An arginine, set on a strand beside a patch of hydrophobic side chains, is the landmark of this site on a FeoA-like domain protein from Bacillota, annotated as part of a ferrous iron transporter. All structures and binding effects here are computed predictions, not experimental findings.

Target: MPITLCHVGDRVTIKKIRGNDEVKAHLKGLGFVEGSEIVIINKVNNSVIVSVKASRIALDQSMASRILV

Starting binder: MTRRQIKQVLLMLARHAAEAGPSFHAALSPGKLREFHRAARYILRHEPGDLTERQQRDGRILLRHFEKRLREIANQ

The binder lays its first helix over the target's Asn42 to Ile49 and pairs a short strand with the target's Ala58. Each trial modifies the reference, meaning the best design so far, and substituted residues are always the binder's.

## Trial 1: positions 9, 16, 23 and 26

Methionine goes in place of Val9, aspartate of His16, leucine of Ser23 and serine of Ala26. On the target, Val9 touches Val44 and Ser47, His16 meets Ile49, Ser23 grazes Leu30 and Ile57, and Ala26 contacts His26 and Leu30.

Against the reference, the variant loses heavily on predicted affinity. Asp16 and Leu23 both engage the target's Arg56, but binder Met12 and Phe24 lose packing, which may outweigh those gains.

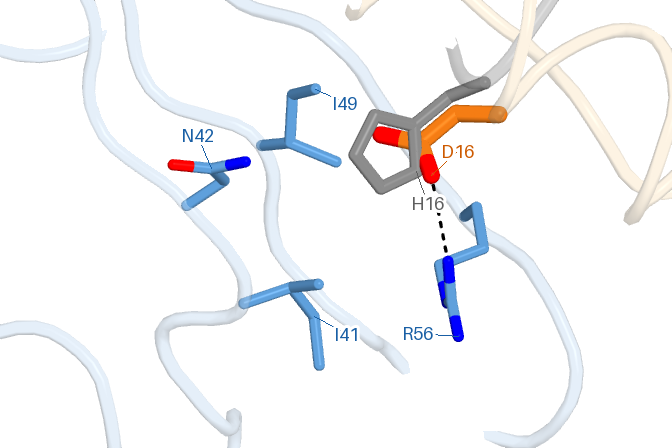
Aspartate (orange) in place of His16 (gray), with target Ile41, Asn42, Ile49 and Arg56 (blue). The close-ups each come from a single predicted structure, whose polar contacts are dashed; only those that persist from model to model count as bonds in the text.

## Trial 2: position 13

Isoleucine goes in place of Leu13, which packs on the target's Ile49.

The variant performs far worse than the reference in the model. Ile13 leaves Ile49 and only brushes the target's Ala58. Branching next to the backbone probably suits both this helix and this contact poorly.

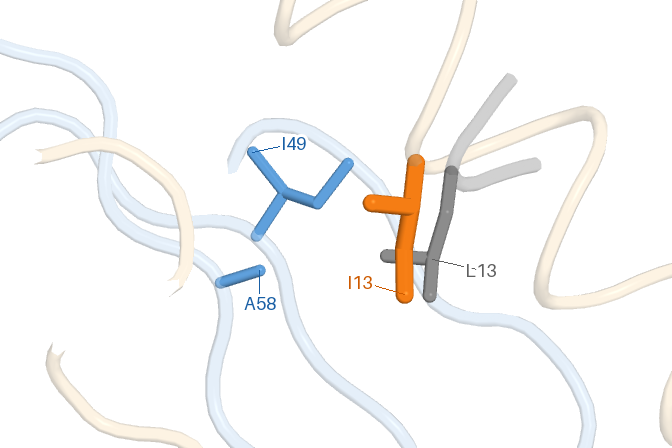
Isoleucine in place of Leu13, with target Ile49 and Ala58.

## Trial 3: positions 12, 26, 28 and 29

Asparagine goes in place of Met12, glutamine of Ala26, lysine of Leu28 and asparagine of Ser29. Met12 spans the target's Asn42 to Val44, Ser47 and Ile49; the others line its His26, Leu30, Ala58 to Asp60 and Met63.

From what the model says, these substitutions greatly diminish binding. No reliable pose emerges. Exchanging three nonpolar side chains for polar ones is a plausible cause, though none is isolated.

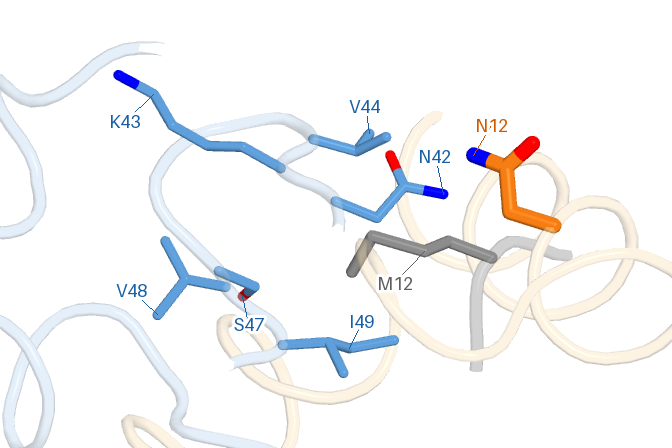
Asparagine in place of Met12, overlaid on the reference pose, with target Asn42, Val44, Ser47 and Ile49.

## Trial 4: position 24

Glutamate goes in place of Phe24, which covers the target's Ile49 and Arg56 to Ala58 and pairs backbones with Ala58.

The variant looks like a much worse binder in the prediction. Glu24 gives up those contacts and merely skims the target's Leu30. A carboxylate is presumably a poor cover for this largely hydrophobic surface.

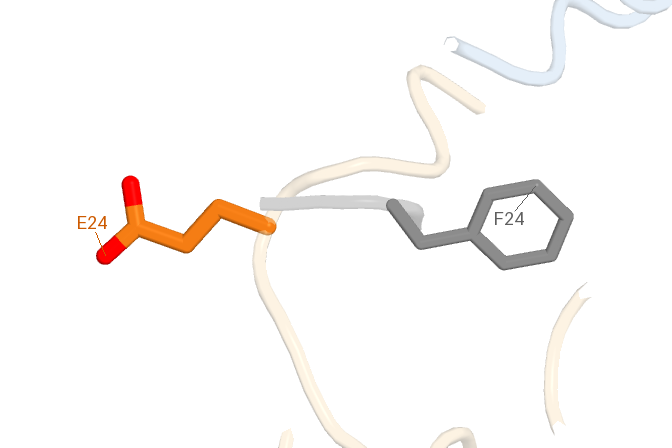
Glutamate in place of Phe24, with the old binder overlaid on the new pose and no target residue close enough to draw.

## Trial 5: position 25

Lysine goes in place of His25, which has no lasting target contact.

Taking on lysine brings a predicted improvement in binding, and this becomes the reference. Lys25 lies against the target's Leu30 and Ile57 and forms backbone hydrogen bonds with Arg56 and Ala58. Binder His16 and Glu19 also engage Arg56, while Leu13 and Phe24 ease off Ile49. The gain probably comes from better strand pairing and lysine's hydrocarbon stem, more than its charge.

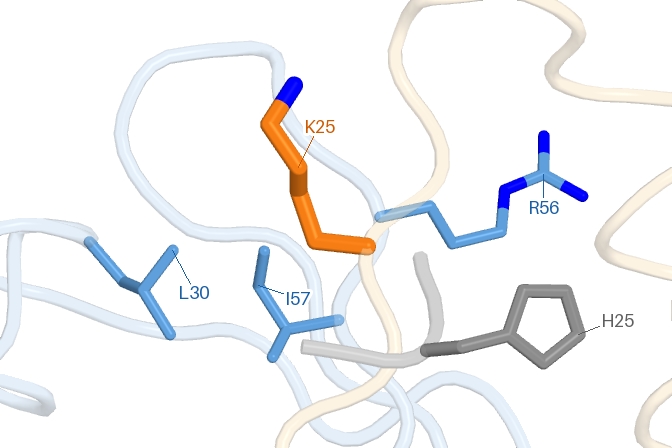
Lysine in place of His25, with target Leu30, Arg56 and Ile57.

## Trial 6: position 42

Arginine goes in place of Tyr42, which makes no steady contact from the second helix.

It would seem that predicted affinity stays about where it was. Arg42 does not engage the target either, and the reference stands.

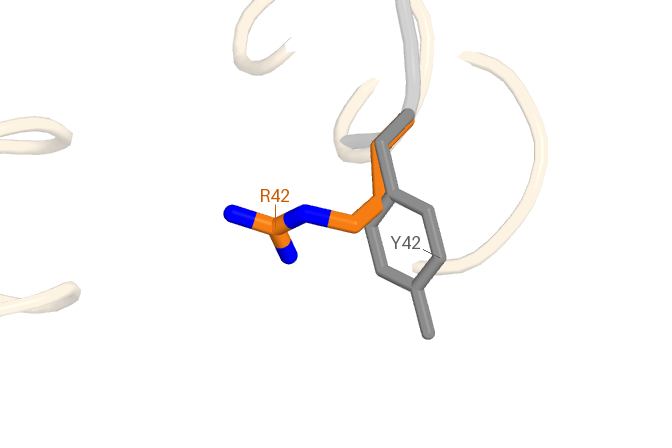
Arginine in place of Tyr42, with no target residue close enough to draw.

## Trial 7: positions 5, 12, 20 and 29

Methionine goes in place of Gln5, phenylalanine of Met12, isoleucine of Ala20 and leucine of Ser29. On the target, these touch Asn45, the patch around Val44, Arg56, and Asp60 with Met63, respectively.

The variant loses badly to the reference on computed affinity. Its placement is uncertain. A rigid ring may not fit where methionine flexes, but the other substitutions could equally be responsible.

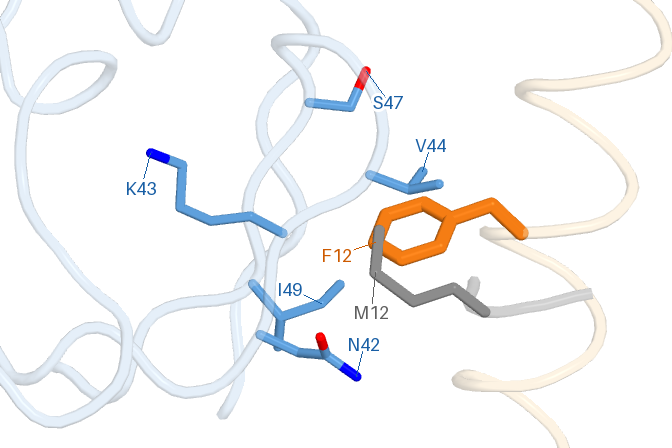
Phenylalanine in place of Met12, with target Asn42, Val44, Ser47 and Ile49.

## Trial 8: positions 1, 16, 25 and 27

Isoleucine goes in place of Met1, phenylalanine of His16, arginine of Lys25 and arginine of Ala27. Met1 grazes the target's Asn45, His16 hydrogen-bonds to its Asn42 and Arg56, and Lys25 and Ala27 pair with its strand.

The variant is predicted to perform far worse than the reference. The model finds no convincing pose. Phenylalanine cannot make histidine's side-chain hydrogen bonds, which may contribute.

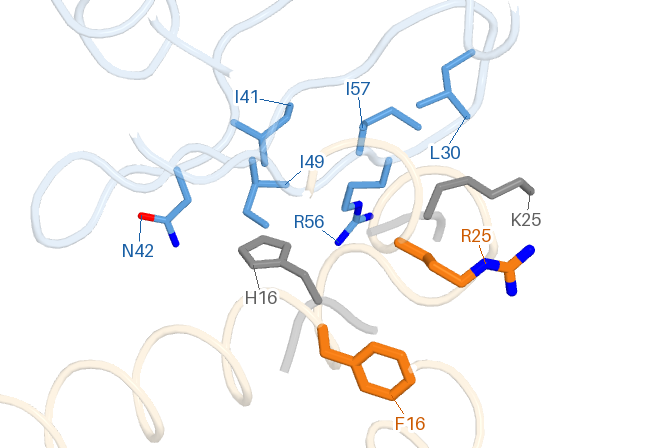
Phenylalanine in place of His16 and arginine in place of Lys25, overlaid on the reference pose, with target Leu30, Asn42, Ile49 and Arg56.

## Trial 9: position 29

Tyrosine goes in place of Ser29, which hydrogen-bonds to the target's Asp60 and touches Met63.

According to the model, this likely has little effect on binding, so serine stays. Tyr29 keeps the backbone bond to Asp60 and packs on the target's Ser62, Met63 and Arg66, perhaps offsetting the lost side-chain bond.

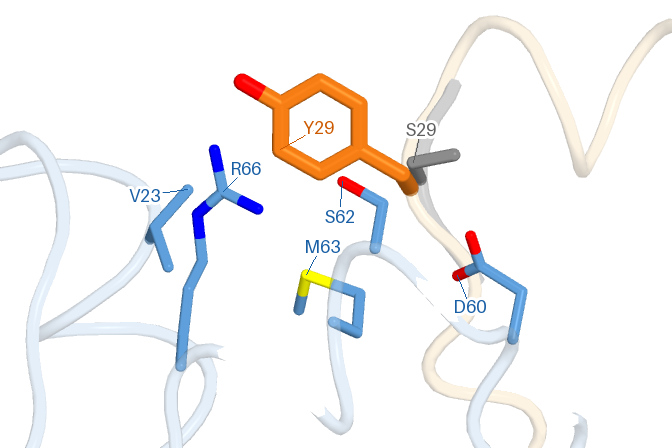
Tyrosine in place of Ser29, with target Asp60, Ser62, Met63 and Arg66.

## Trial 10: positions 9, 13, 20 and 25

Threonine goes in place of Val9, phenylalanine of Leu13, proline of Ala20 and histidine of Lys25. On the target, Val9 touches Val44, Asn45 and Ser47, Leu13 skims Ile49 and Ala58, Ala20 meets Arg56, and Lys25 pairs along the strand.

The variant looks like a worse binder in the model. Thr9 bonds to the target's Asn45 and Phe13 packs more fully, but Pro20 loses contact and His25 loses the pairing. Undoing trial 5 probably contributes, as may proline in a helix.

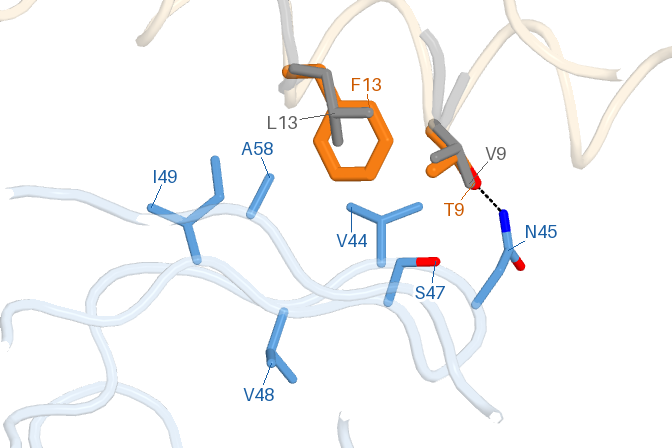
Threonine in place of Val9 and phenylalanine in place of Leu13, with target Val44, Asn45, Ser47, Ile49 and Ala58.

## Trial 11: positions 13, 16, 26 and 29

Phenylalanine goes in place of Leu13, asparagine of His16, leucine of Ala26 and methionine of Ser29. On the target, Leu13 and Ala26 graze Ala58, His16 bonds to Asn42 and Arg56, and Ser29 bonds to Asp60.

The computed result is an improvement in binding, and all four carry forward. Phe13 covers the target's Ser47, Ile49 and Ala58, Asn16 preserves both hydrogen bonds, and Met29 rests on its Val23 and Met63. Leu26 makes only glancing contact. More nonpolar packing may explain the gain, but no substitution can be credited alone.

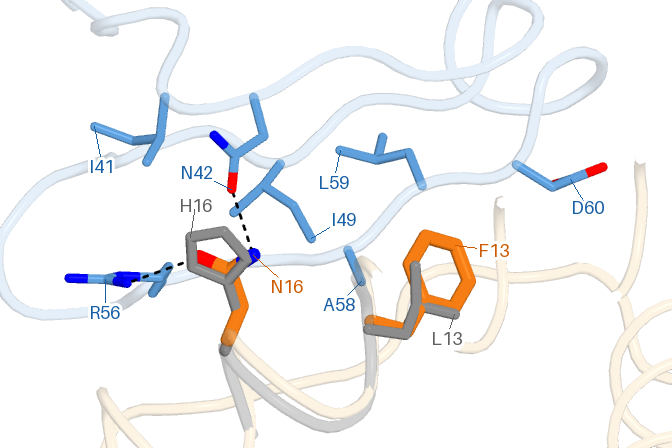
Asparagine in place of His16 and phenylalanine in place of Leu13, with target Asn42, Ile49, Arg56 and Ala58.

## Trial 12: positions 5, 9, 22 and 32

Glutamate goes in place of Gln5, threonine of Val9, glutamate of Pro22 and arginine of Lys32. Gln5 contacts the target's Asn45, Val9 its Val44 and Ser47, and Lys32 its Asp60; Pro22 has no regular partner.

Predicted affinity seems essentially unchanged, and the reference stays. Thr9 bonds to the target's Asn45 and Arg32 forms a salt bridge with Asp60, perhaps only balancing lost packing.

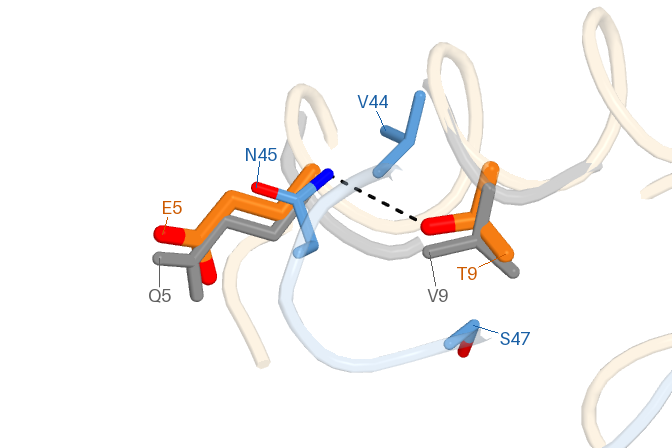
Threonine in place of Val9 and glutamate in place of Gln5, with target Val44, Asn45 and Ser47.

## Trial 13: position 69

Leucine goes in place of Arg69, which just reaches the target's His26.

The variant ties on modelled affinity and is not kept. Leu69 makes no steady contact, suggesting a peripheral position.

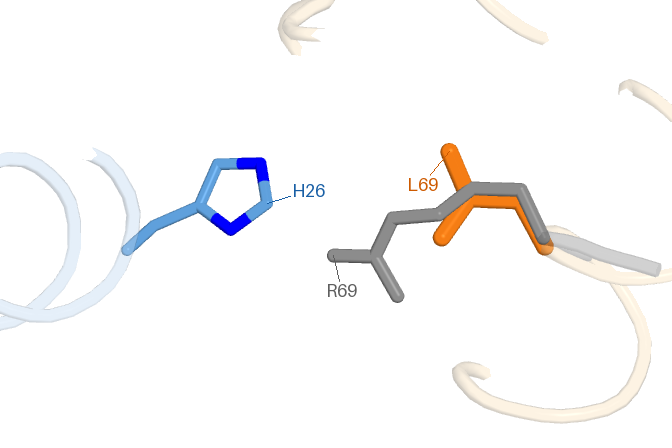
Leucine in place of Arg69, with target His26.

## Trial 14: position 28

Glutamine goes in place of Leu28, which leans on the target's Asp60.

The variant is predicted to perform on par with the reference, which stands. Gln28 bonds to the target's Asp60 and Ala58 backbone, possibly just repaying the cost of shedding water.

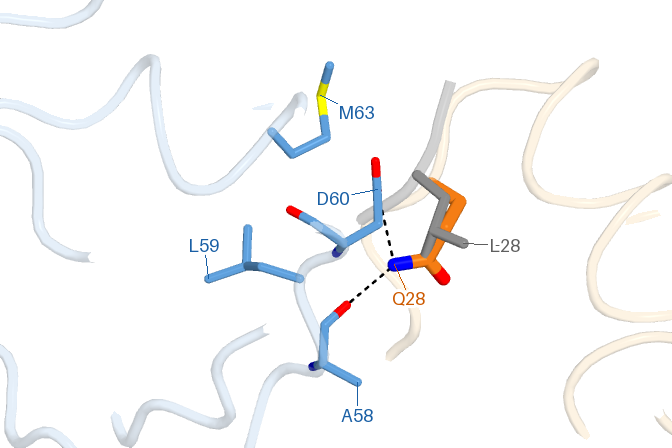
Glutamine in place of Leu28, with target Ala58, Leu59 and Asp60.

## Trial 15: positions 23, 27, 28 and 32

Aspartate goes in place of Ser23, phenylalanine of Ala27, asparagine of Leu28 and asparagine of Lys32. Ser23 pairs with the target's Arg56, Ala27 contacts its Ala58 and Leu59, and the other two touch its Asp60.

The model says these substitutions likely diminish binding sharply. Phe27 packs widely, including on the target's Leu27, Leu30 and Met63, and both asparagines bond to Asp60. Binder Lys25 loses Leu30, but the contacts hardly explain so large a drop.

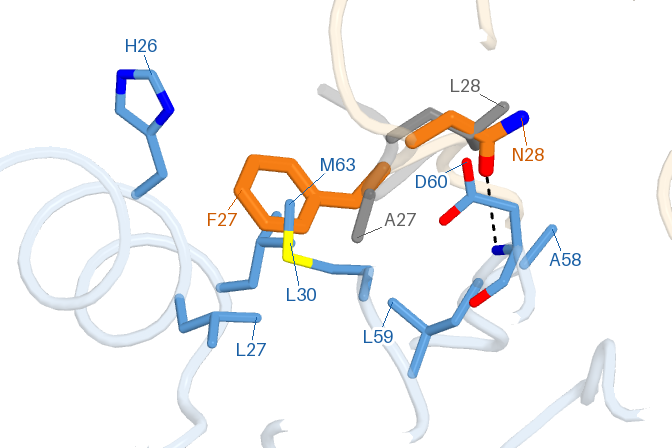
Phenylalanine in place of Ala27 and asparagine in place of Leu28, with target Leu27, Leu30, Leu59, Asp60 and Met63.

## Trial 16: position 13

Leucine goes in place of Phe13, which covers the target's Ser47, Ile49 and Ala58.

The variant looks like neither a better nor a worse binder in the model, so phenylalanine stays. Leu13 makes only slight contact, suggesting that trial 11's gain owes more to its other substitutions.

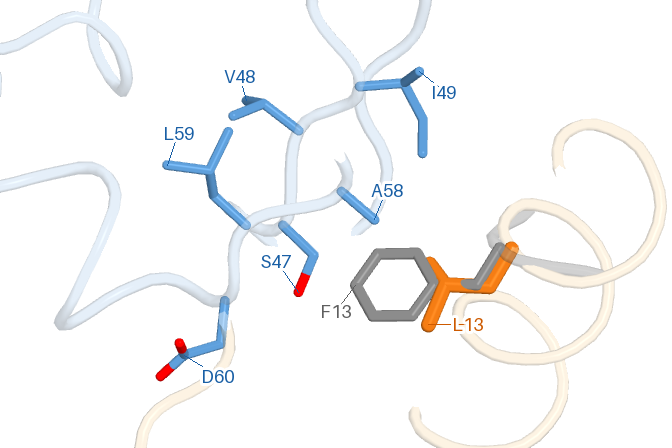
Leucine in place of Phe13, with target Ser47, Ile49 and Ala58.

## What the target wants

The best design comes from trial 11, carrying Phe13, Asn16, Lys25, Leu26 and Met29. Its interface is confidently modelled, and it is predicted to bind far better than the start.

Final binder: MTRRQIKQVLLMFARNAAEAGPSFKLALMPGKLREFHRAARYILRHEPGDLTERQQRDGRILLRHFEKRLREIANQ

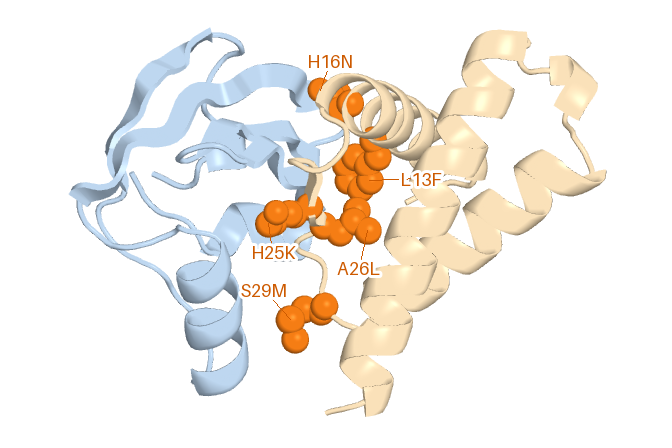
The final complex, with the target pale blue, the binder pale orange and side chains that differ from the start as orange spheres.

The predictions favor a binder that pairs with the target's Arg56 to Ala58 through positions 23, 25 and 27, with Lys25 lying across the target's Leu30. They favor phenylalanine at 24, leucine or phenylalanine at 13, and neutral hydrogen-bonding asparagine or histidine at 16, facing the target's Asn42 and Arg56. Met12 covers the target's Val44 and Ile49 and is worth keeping, although it is never varied alone. Binder positions 28, 29, 42 and 69 are more forgiving.

They disfavor isoleucine at 13 and glutamate at 24 and, on evidence from combined substitutions only, proline at 20 and bulky side chains at 27. Extra hydrogen bonds or salt bridges to the target's Asp60 bring no predicted gain in these trials.